The binder covers a patch of mostly hydrophobic helices, fringed with charged residues, and the exposed edge of a neighbouring strand on its target, a MaoC-like domain-containing protein from Floricoccus. It is a 77-residue minibinder that lays two helices on this patch and pairs one of its own strands with that edge.

Target sequence: MIEEIIFSSSDLEKFRLISGDNNSVHDTGLVFGMLIMARIEGILSNKGIKFSEIEYRFLKPLYTEHTATLKIYDSKSFSLFLDAELIGEGEYND

Starting binder: SPESPSALRERAARMRAIFRRFFERFGVDDIDFSVYVEGGVIVLRLPPKDEDEQEKVMSALKELYRLLDDEEIEALR

Predicted complex (target, then binder):
């Protein structure tokens, strides 16, 4: 199962408003870890996957306007790619 | 060289604080989650919970996802 993930500068600004997190490191377009997790949860939920636990490894940064690919495997694991580069990986339990 | 182990642990601690603040703003406090360093990378683990806490965590994440599409939030800019 393959899904695309992309964030805009507008998404980051909305997260700043919602969360109150105004850390300037994100002025470069560095995507908040919480946004990545929320998007992954949304994708899993839309596919009918409900989990009691999730783990994610932040291997490399993701920036706005870059399209990442989420691959979800039958082993209850997933990988996030930017082109051919693995930028994150995780597991869930249902 | 790669980010030092101590710098990486400091970044993980800042990430944990951000996640805790987010959950608190959505009324999910006392969640037992972790953000830690393992094998040179930062790992987030959202722990097993009873069904009520699971629903609260998932609802907070879903509400964040929903709010990203809310035109009313964009009007606050």
């Amino acid at each position: 199962m393959i899904e695309e993930i992309i964030f805009s500068s507008s998404d980051l600004e909305k997260f700043r408003l919602i969360s109150g997190d105004n850390n300037s490191v994100h002025d470069t377009g560095l995507v908040f870890g919480m946004l990545i997790m929320a998007r992954i949860e949304g994708i899993l939920s839309n596919k009918g996957i409900k989990f009691s636990e999730i783990e994610y490894r932040f291997l490399k940064p993701l920036y706005t306007e870059h399209t990442a690919t989420l691959k979800i495997y039958d082993s209850k694991s997933f990988s996030l790619f930017l082109d051919a580069e693995l930028i994150g990986e995780g597991e869930y339990n249902d | 060289s790669p980010e030092s182990p101590s710098a990486l642990r400091e970044r993980a601690a800042r990430m944990r604080a951000i996640f805790r603040r987010f959950f608190e703003r959505f009324g999910v406090d006392d969640i037992d989650f972790s953000v830690y360093v393992e094998g040179g990378v930062i790992v987030l683990r959202l722990p097993p919970k009873d069904e009520d806490e699971q629903e609260k965590v998932m609802s907070a994440l879903k509400e964040l996802y929903r709010l990203l599409d809310d035109e009313e939030i964009e009007a606050l800019r």

All structures and outcomes here are model predictions, with no experiment behind them. Each mutant carries substitutions in the binder and is compared with the baseline, the best design up to that point.

## Mutant 1

Problem: Are isoleucine 18 to glutamine and proline 48 to tyrosine likely to strengthen binding?

Solution: Yes, the predicted gain is large, and both enter the baseline. On the first helix, Ile18 only rests against target Asp21, whereas glutamine hydrogen-bonds to Asp21 and His26, suiting this polar spot. In the loop after the pairing strand, Pro48 touches target Glu53. Tyrosine instead packs on target Phe51 and Ser52, hydrogen-bonds to Glu41 and adds a backbone bond to Ser52, apparently extending the pairing. The two substitutions' shares cannot be separated here.

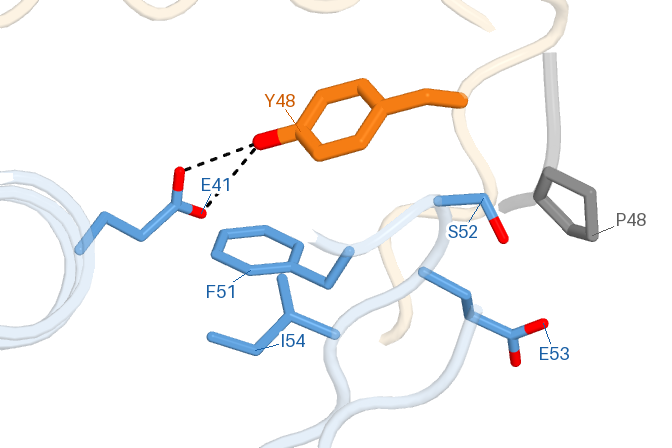
Proline 48 (gray) to tyrosine (orange), with target Glu41, Phe51, Ser52 and Glu53 in blue. Throughout, dashed lines are the polar contacts of just the one model drawn; the description keeps to bonds found in a majority of the models.

## Mutant 2

Problem: Say what tyrosine 48 to phenylalanine and tyrosine 65 to phenylalanine do to the interaction.

Solution: Nothing notable is predicted, and the baseline stands. Position 48 loses its hydrogen bond to target Glu41, and position 65, on the second helix, loses those to target Ala38 and Arg39. Both rings keep their packing, which suggests that the hydroxyls add little.

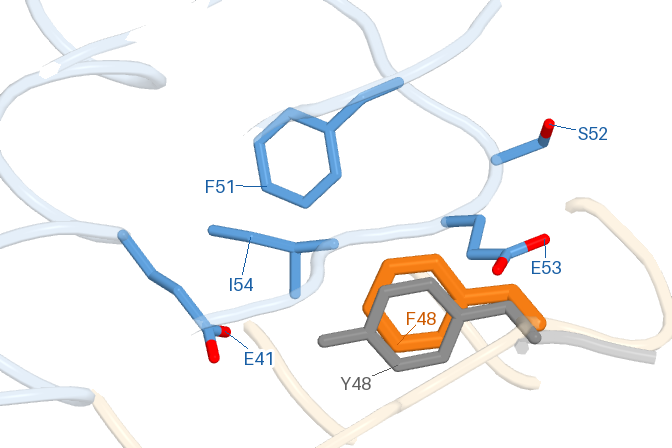
Tyrosine 48 to phenylalanine, beside target Glu41, Phe51 and Ser52.

## Mutant 3

Problem: Tell me whether isoleucine 42 to valine leaves the binder binding better or worse.

Solution: Better, by prediction, so Val42 is carried forward. This strand residue keeps its backbone hydrogen bond to target Phe58 but stops packing against it, while binder Phe19 now reaches that ring. Removing one methyl group may let the neighbours settle more closely. Binder Arg14 and Ile73 also gain contact with target Val25 and Leu17, respectively.

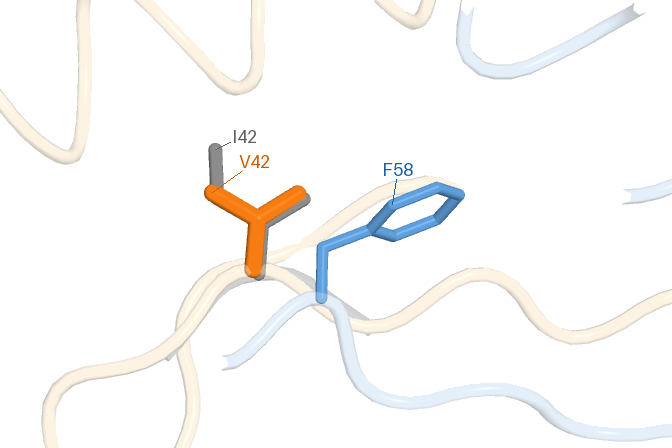
Isoleucine 42 to valine, next to target Phe58.

## Mutant 4

Problem: Evaluate the effect of leucine 64 to phenylalanine on affinity.

Solution: Predicted affinity decreases, so leucine stays. On the second helix, Leu64 packs against target Phe15 and Ile18, and phenylalanine adds Leu35. However, binder Gln18 loses its hydrogen bond to target Asp21, and binder Phe19 leaves target Phe58. The ring may be too bulky for this hydrophobic site despite its extra contact.

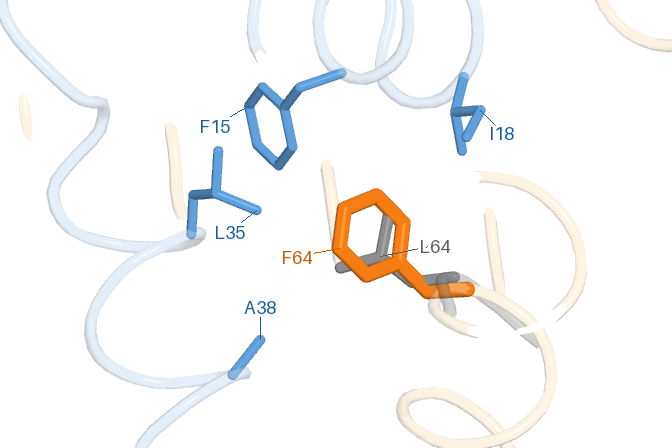
Leucine 64 to phenylalanine, among target Phe15, Ile18, Leu35 and Ala38.

## Mutant 5

Problem: After arginine 77 to serine, does the binder bind more or less avidly?

Solution: Neither, in the model, and the baseline is kept. The terminal Arg77 lies against target Leu17, while serine only grazes Glu13 and Leu17. This peripheral contact seems dispensable.

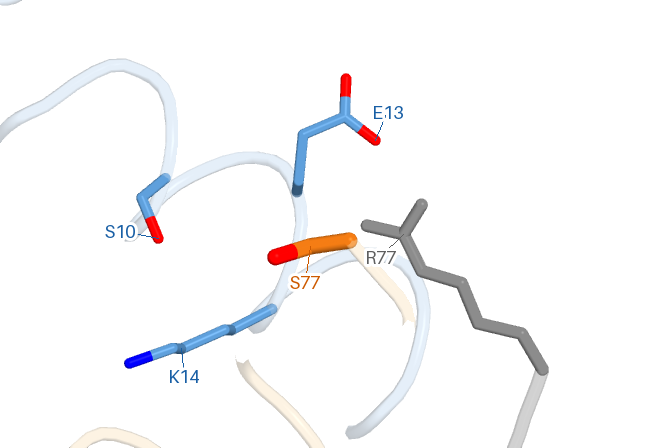
Arginine 77 to serine near target Ser10, Glu13 and Lys14, with the old binder overlaid on the new pose.

## Mutant 6

Problem: Are arginine 14 to glutamate, arginine 21 to lysine and leucine 64 to phenylalanine likely to strengthen binding?

Solution: No, they are predicted to weaken it, and none is kept. On the first helix, Glu14 gives up arginine's packing on target Val25. Lys21 still touches target Asp21 but lacks arginine's hydrogen bond to the Gly20 backbone. Phe64 again reaches target Leu35, and since it is unfavorable alone, the other two cannot be blamed with confidence.

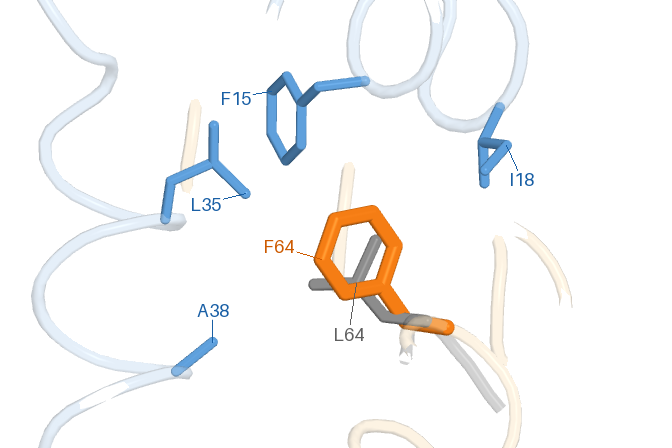
Leucine 64 to phenylalanine, facing target Phe15, Ile18 and Leu35.

## Mutant 7

Problem: Say what arginine 25 to lysine, valine 57 to alanine and tyrosine 65 to glutamate do to the interaction.

Solution: They tighten the modelled interaction, and all three join the baseline. Glu65 trades tyrosine's hydrogen bonds to the target backbone and its packing on Ala38 for a salt bridge with Arg39. Lys25, on the first helix, loses arginine's hydrogen bond to the backbone of target Ile18. Position 57, on the second helix, has no lasting target contact either way. The new charge pair is a plausible cause, though it is not tested alone.

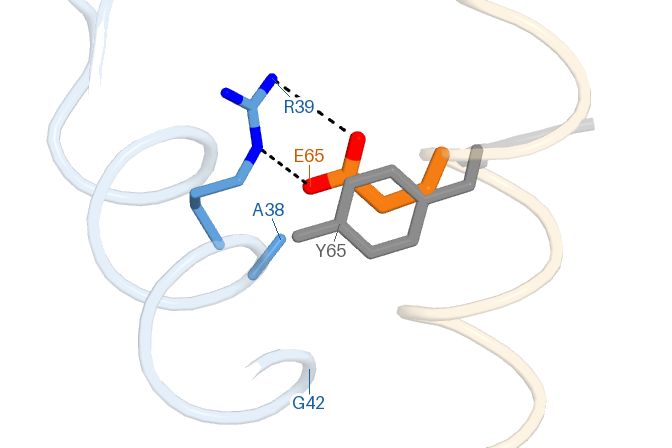
Tyrosine 65 to glutamate, beside target Ala38 and Arg39.

## Mutant 8

Problem: Tell me whether arginine 14 to glutamate, glutamate 65 to phenylalanine and isoleucine 73 to leucine leave binding better or worse.

Solution: Worse, as computed, so the baseline remains. Phe65 packs on target Ala38 and Arg39 but cannot form the salt bridge, and Glu14 again loses target Val25. In the binder's tail, Leu73 matches isoleucine's contacts with target Lys14 and Ile18. The changes at 14 and 65 are therefore the likelier causes.

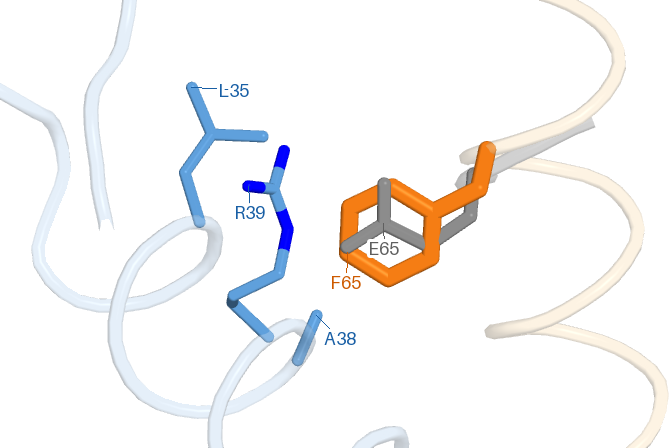
Glutamate 65 to phenylalanine, near target Leu35, Ala38 and Arg39.

## Mutant 9

Problem: Evaluate the effect of glutamine 18 to tyrosine, valine 41 to tyrosine and leucine 46 to arginine on affinity.

Solution: Predicted affinity falls sharply, and all are dropped. Tyr18 exchanges hydrogen bonds to target Asp21 and His26 for one to Asn23. On the pairing strand, Tyr41 keeps target Leu59 but loses Arg57. Arg46 gains a salt bridge with target Glu41 but gives up leucine's packing on Ile54. Placing a charge at this hydrophobic contact may be costly, although any of the three could contribute.

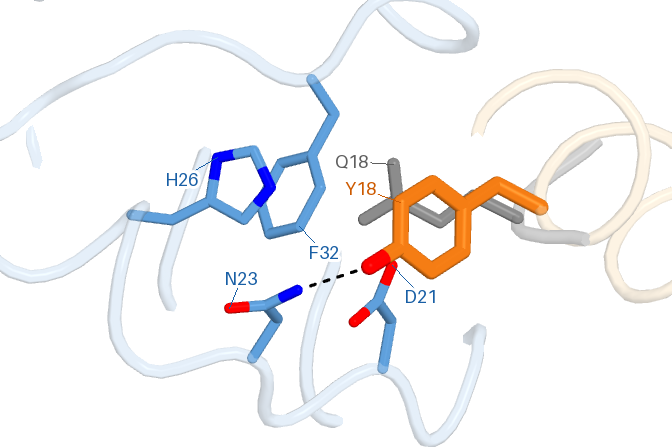
Glutamine 18 to tyrosine, among target Asp21, Asn23, His26 and Phe32.

## Mutant 10

Problem: After tyrosine 48 to alanine, does the binder bind more or less avidly?

Solution: Less avidly, the model suggests, so tyrosine is retained. Alanine loses the packing on target Phe51 and Ser52, the hydrogen bond to Glu41 and even the backbone bond to Ser52. Since phenylalanine is tolerated in mutant 2, the ring appears to be what holds this loop against the target.

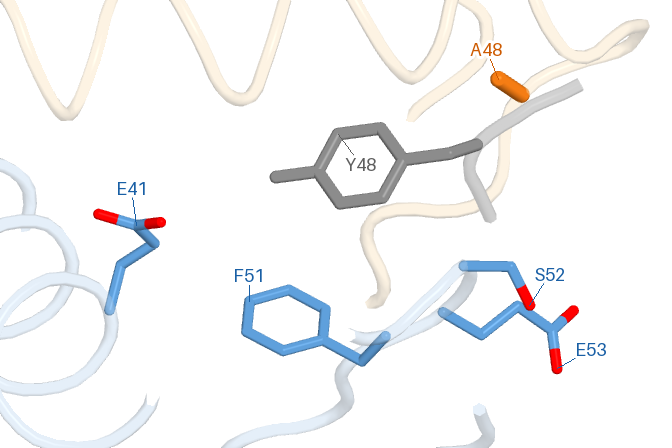
Tyrosine 48 to alanine, beside target Glu41, Phe51 and Ser52.

## Mutant 11

Problem: Are glutamate 55 to aspartate and leucine 64 to phenylalanine likely to strengthen binding?

Solution: No, weaker binding is expected, and neither is adopted. On the second helix, Asp55 forms a salt bridge with target Lys50 that glutamate lacks. Phe64 touches only what leucine already reaches in this baseline, target Phe15, Ile18 and Leu35. As in mutant 4, its bulk is the likely problem.

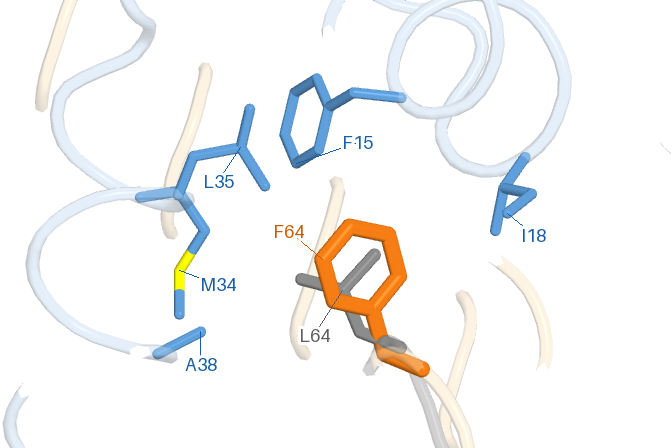
Leucine 64 to phenylalanine, with target Phe15, Ile18, Met34 and Leu35.

## Mutant 12

Problem: Say what glutamine 54 to phenylalanine does to the interaction.

Solution: The predicted interaction holds about steady, and glutamine stays. On the second helix, Gln54 only brushes target Phe51, whereas phenylalanine packs on Lys50 and Phe51. Binder Glu51 and Glu55 also pair with target Lys50, while binder Pro47 and Leu64 each lose a contact. Gains at this rim may simply be offset by the losses.

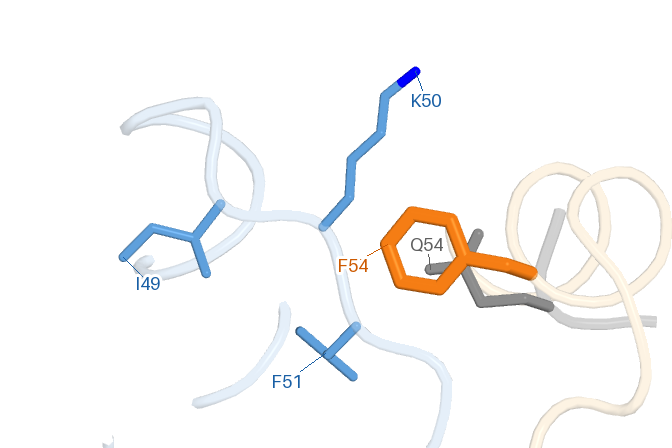
Glutamine 54 to phenylalanine, near target Ile49, Lys50 and Phe51.

## Mutant 13

Problem: Tell me whether leucine 46 to asparagine, proline 47 to threonine and arginine 77 to serine leave binding better or worse.

Solution: Worse, according to the model, so the baseline is unchanged. Asn46 keeps its contacts with target Ile54 and adds a hydrogen bond to Glu41, but an amide is probably a poor partner for isoleucine. Thr47 largely loses proline's packing on target Glu53. Position 77 barely reaches target Leu17 either way, and Ser77 alone is neutral, which points to the two strand substitutions.

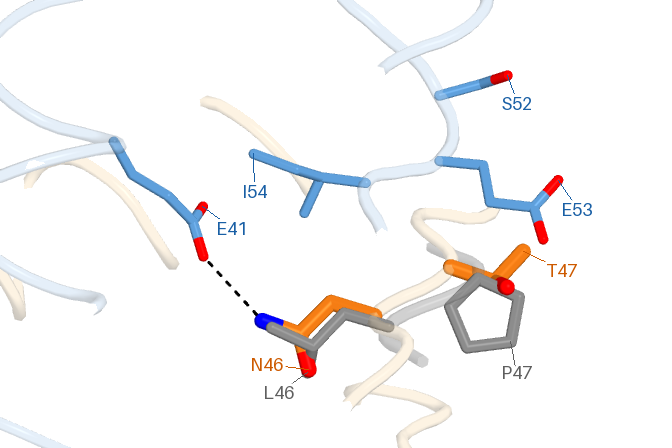
Leucine 46 to asparagine and proline 47 to threonine, beside target Glu41, Ser52, Glu53 and Ile54.

## Mutant 14

Problem: Evaluate the effect of leucine 61 to isoleucine and isoleucine 73 to leucine on affinity.

Solution: No discernible effect is predicted, and neither is carried forward. Position 61, on the second helix, still packs on target Ala38 and Glu41, and position 73 on target Lys14 and Ile18. Binder Gln18 leaves target Asp21 and binder Phe19 leaves target Phe58 here too, so those shifts alone do not explain the outcomes with Phe64.

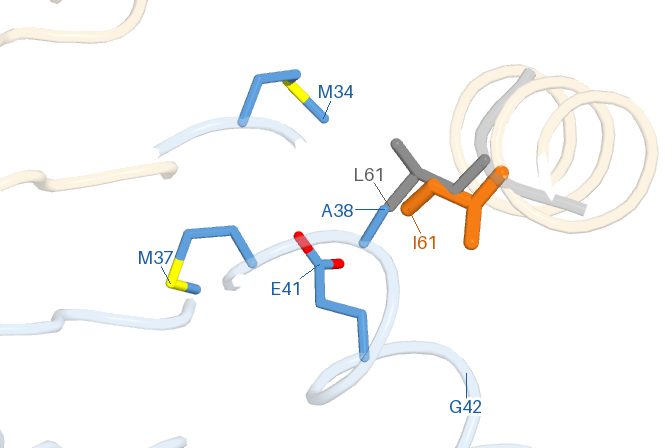
Leucine 61 to isoleucine, near target Met37, Ala38 and Glu41.

## Mutant 15

Problem: After valine 41 to alanine and leucine 46 to asparagine, does the binder bind more or less avidly?

Solution: Far less avidly, by prediction, so both are discarded. Ala41 still touches target Arg57 and Leu59, though with a smaller side chain. Asn46 keeps the backbone bond to target Ile54 but loses the packing. Binder Gln18 also leaves target Asp21 and His26. Removing hydrophobic bulk at both ends of the strand may loosen the whole pairing.

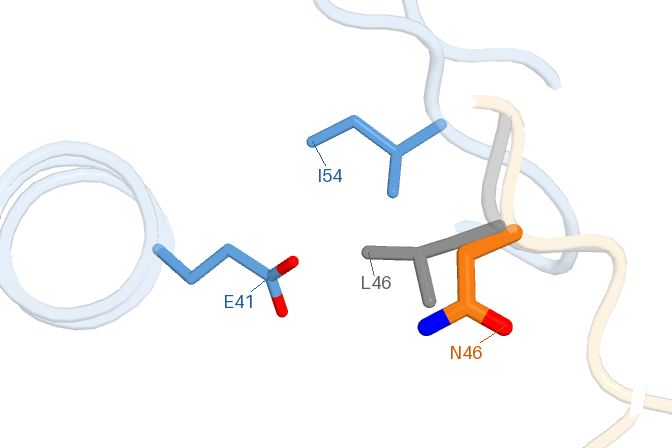
Leucine 46 to asparagine, between target Glu41 and Ile54.

## Mutant 16

Problem: Are arginine 11 to leucine, arginine 21 to glutamate and isoleucine 73 to glutamate likely to strengthen binding?

Solution: No, the model expects it to weaken, and the baseline stays. None of the new residues holds a contact with the target. Arg11, on the first helix, only skims target Phe58 to begin with. Glu21 loses target Gly20 and Asp21, perhaps repelled by the aspartate, and Glu73 loses isoleucine's packing on target Lys14 and Ile18. These two losses seem the likelier causes.

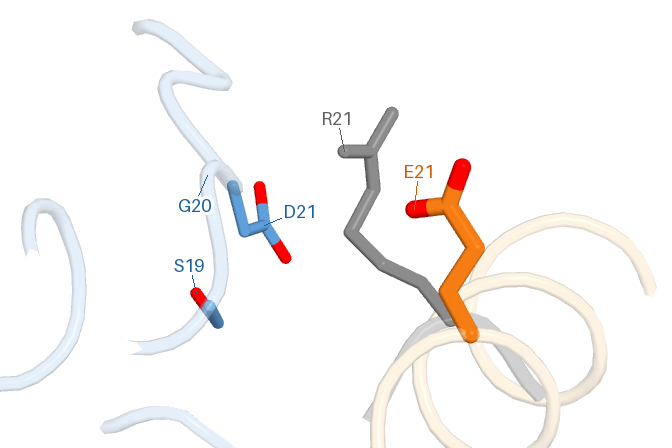
Arginine 21 to glutamate, near target Ser19, Gly20 and Asp21.

## What the target wants

The best design is mutant 7, predicted to bind far better than the start. It carries Gln18, Lys25, Val42, Tyr48, Ala57 and Glu65.

Final binder: SPESPSALRERAARMRAQFRRFFEKFGVDDIDFSVYVEGGVVVLRLPYKDEDEQEKAMSALKELERLLDDEEIEALR

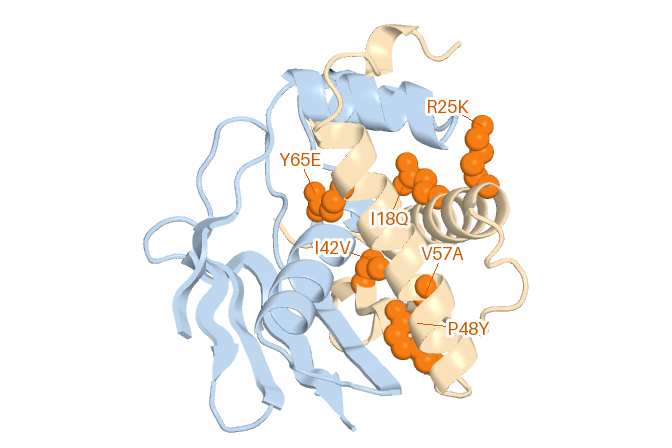
The final complex, with the target pale blue, the binder pale orange and side chains that differ from the start as orange spheres.

The predictions favor a binder strand paired with the target's edge from Ser52 to Phe58, with compact hydrophobic side chains: valine at 41 and 42, and leucine at 46 against target Ile54. An aromatic ring at binder position 48 secures the end, and its hydroxyl seems optional.

Over the target's helices, binder Phe19, Phe22 and Phe23 cover Met34, though none is varied here. The predictions favor leucine at binder position 64 and accept either leucine or isoleucine at 61 and 73. At the polar margins, they favor binder Gln18 by target Asp21 and His26, Arg21 by target Asp21, Arg14 by target Val25, and Glu65 opposite target Arg39, although this evidence comes from combined substitutions.

The clearest things to avoid are phenylalanine at binder position 64 and alanine at 48. Polar residues at 46, alanine or tyrosine at 41, and glutamate at 14, 21 or 73 appear only in mutants with weaker predicted binding, though never alone. The changes tried at binder positions 54 and 77 make little predicted difference.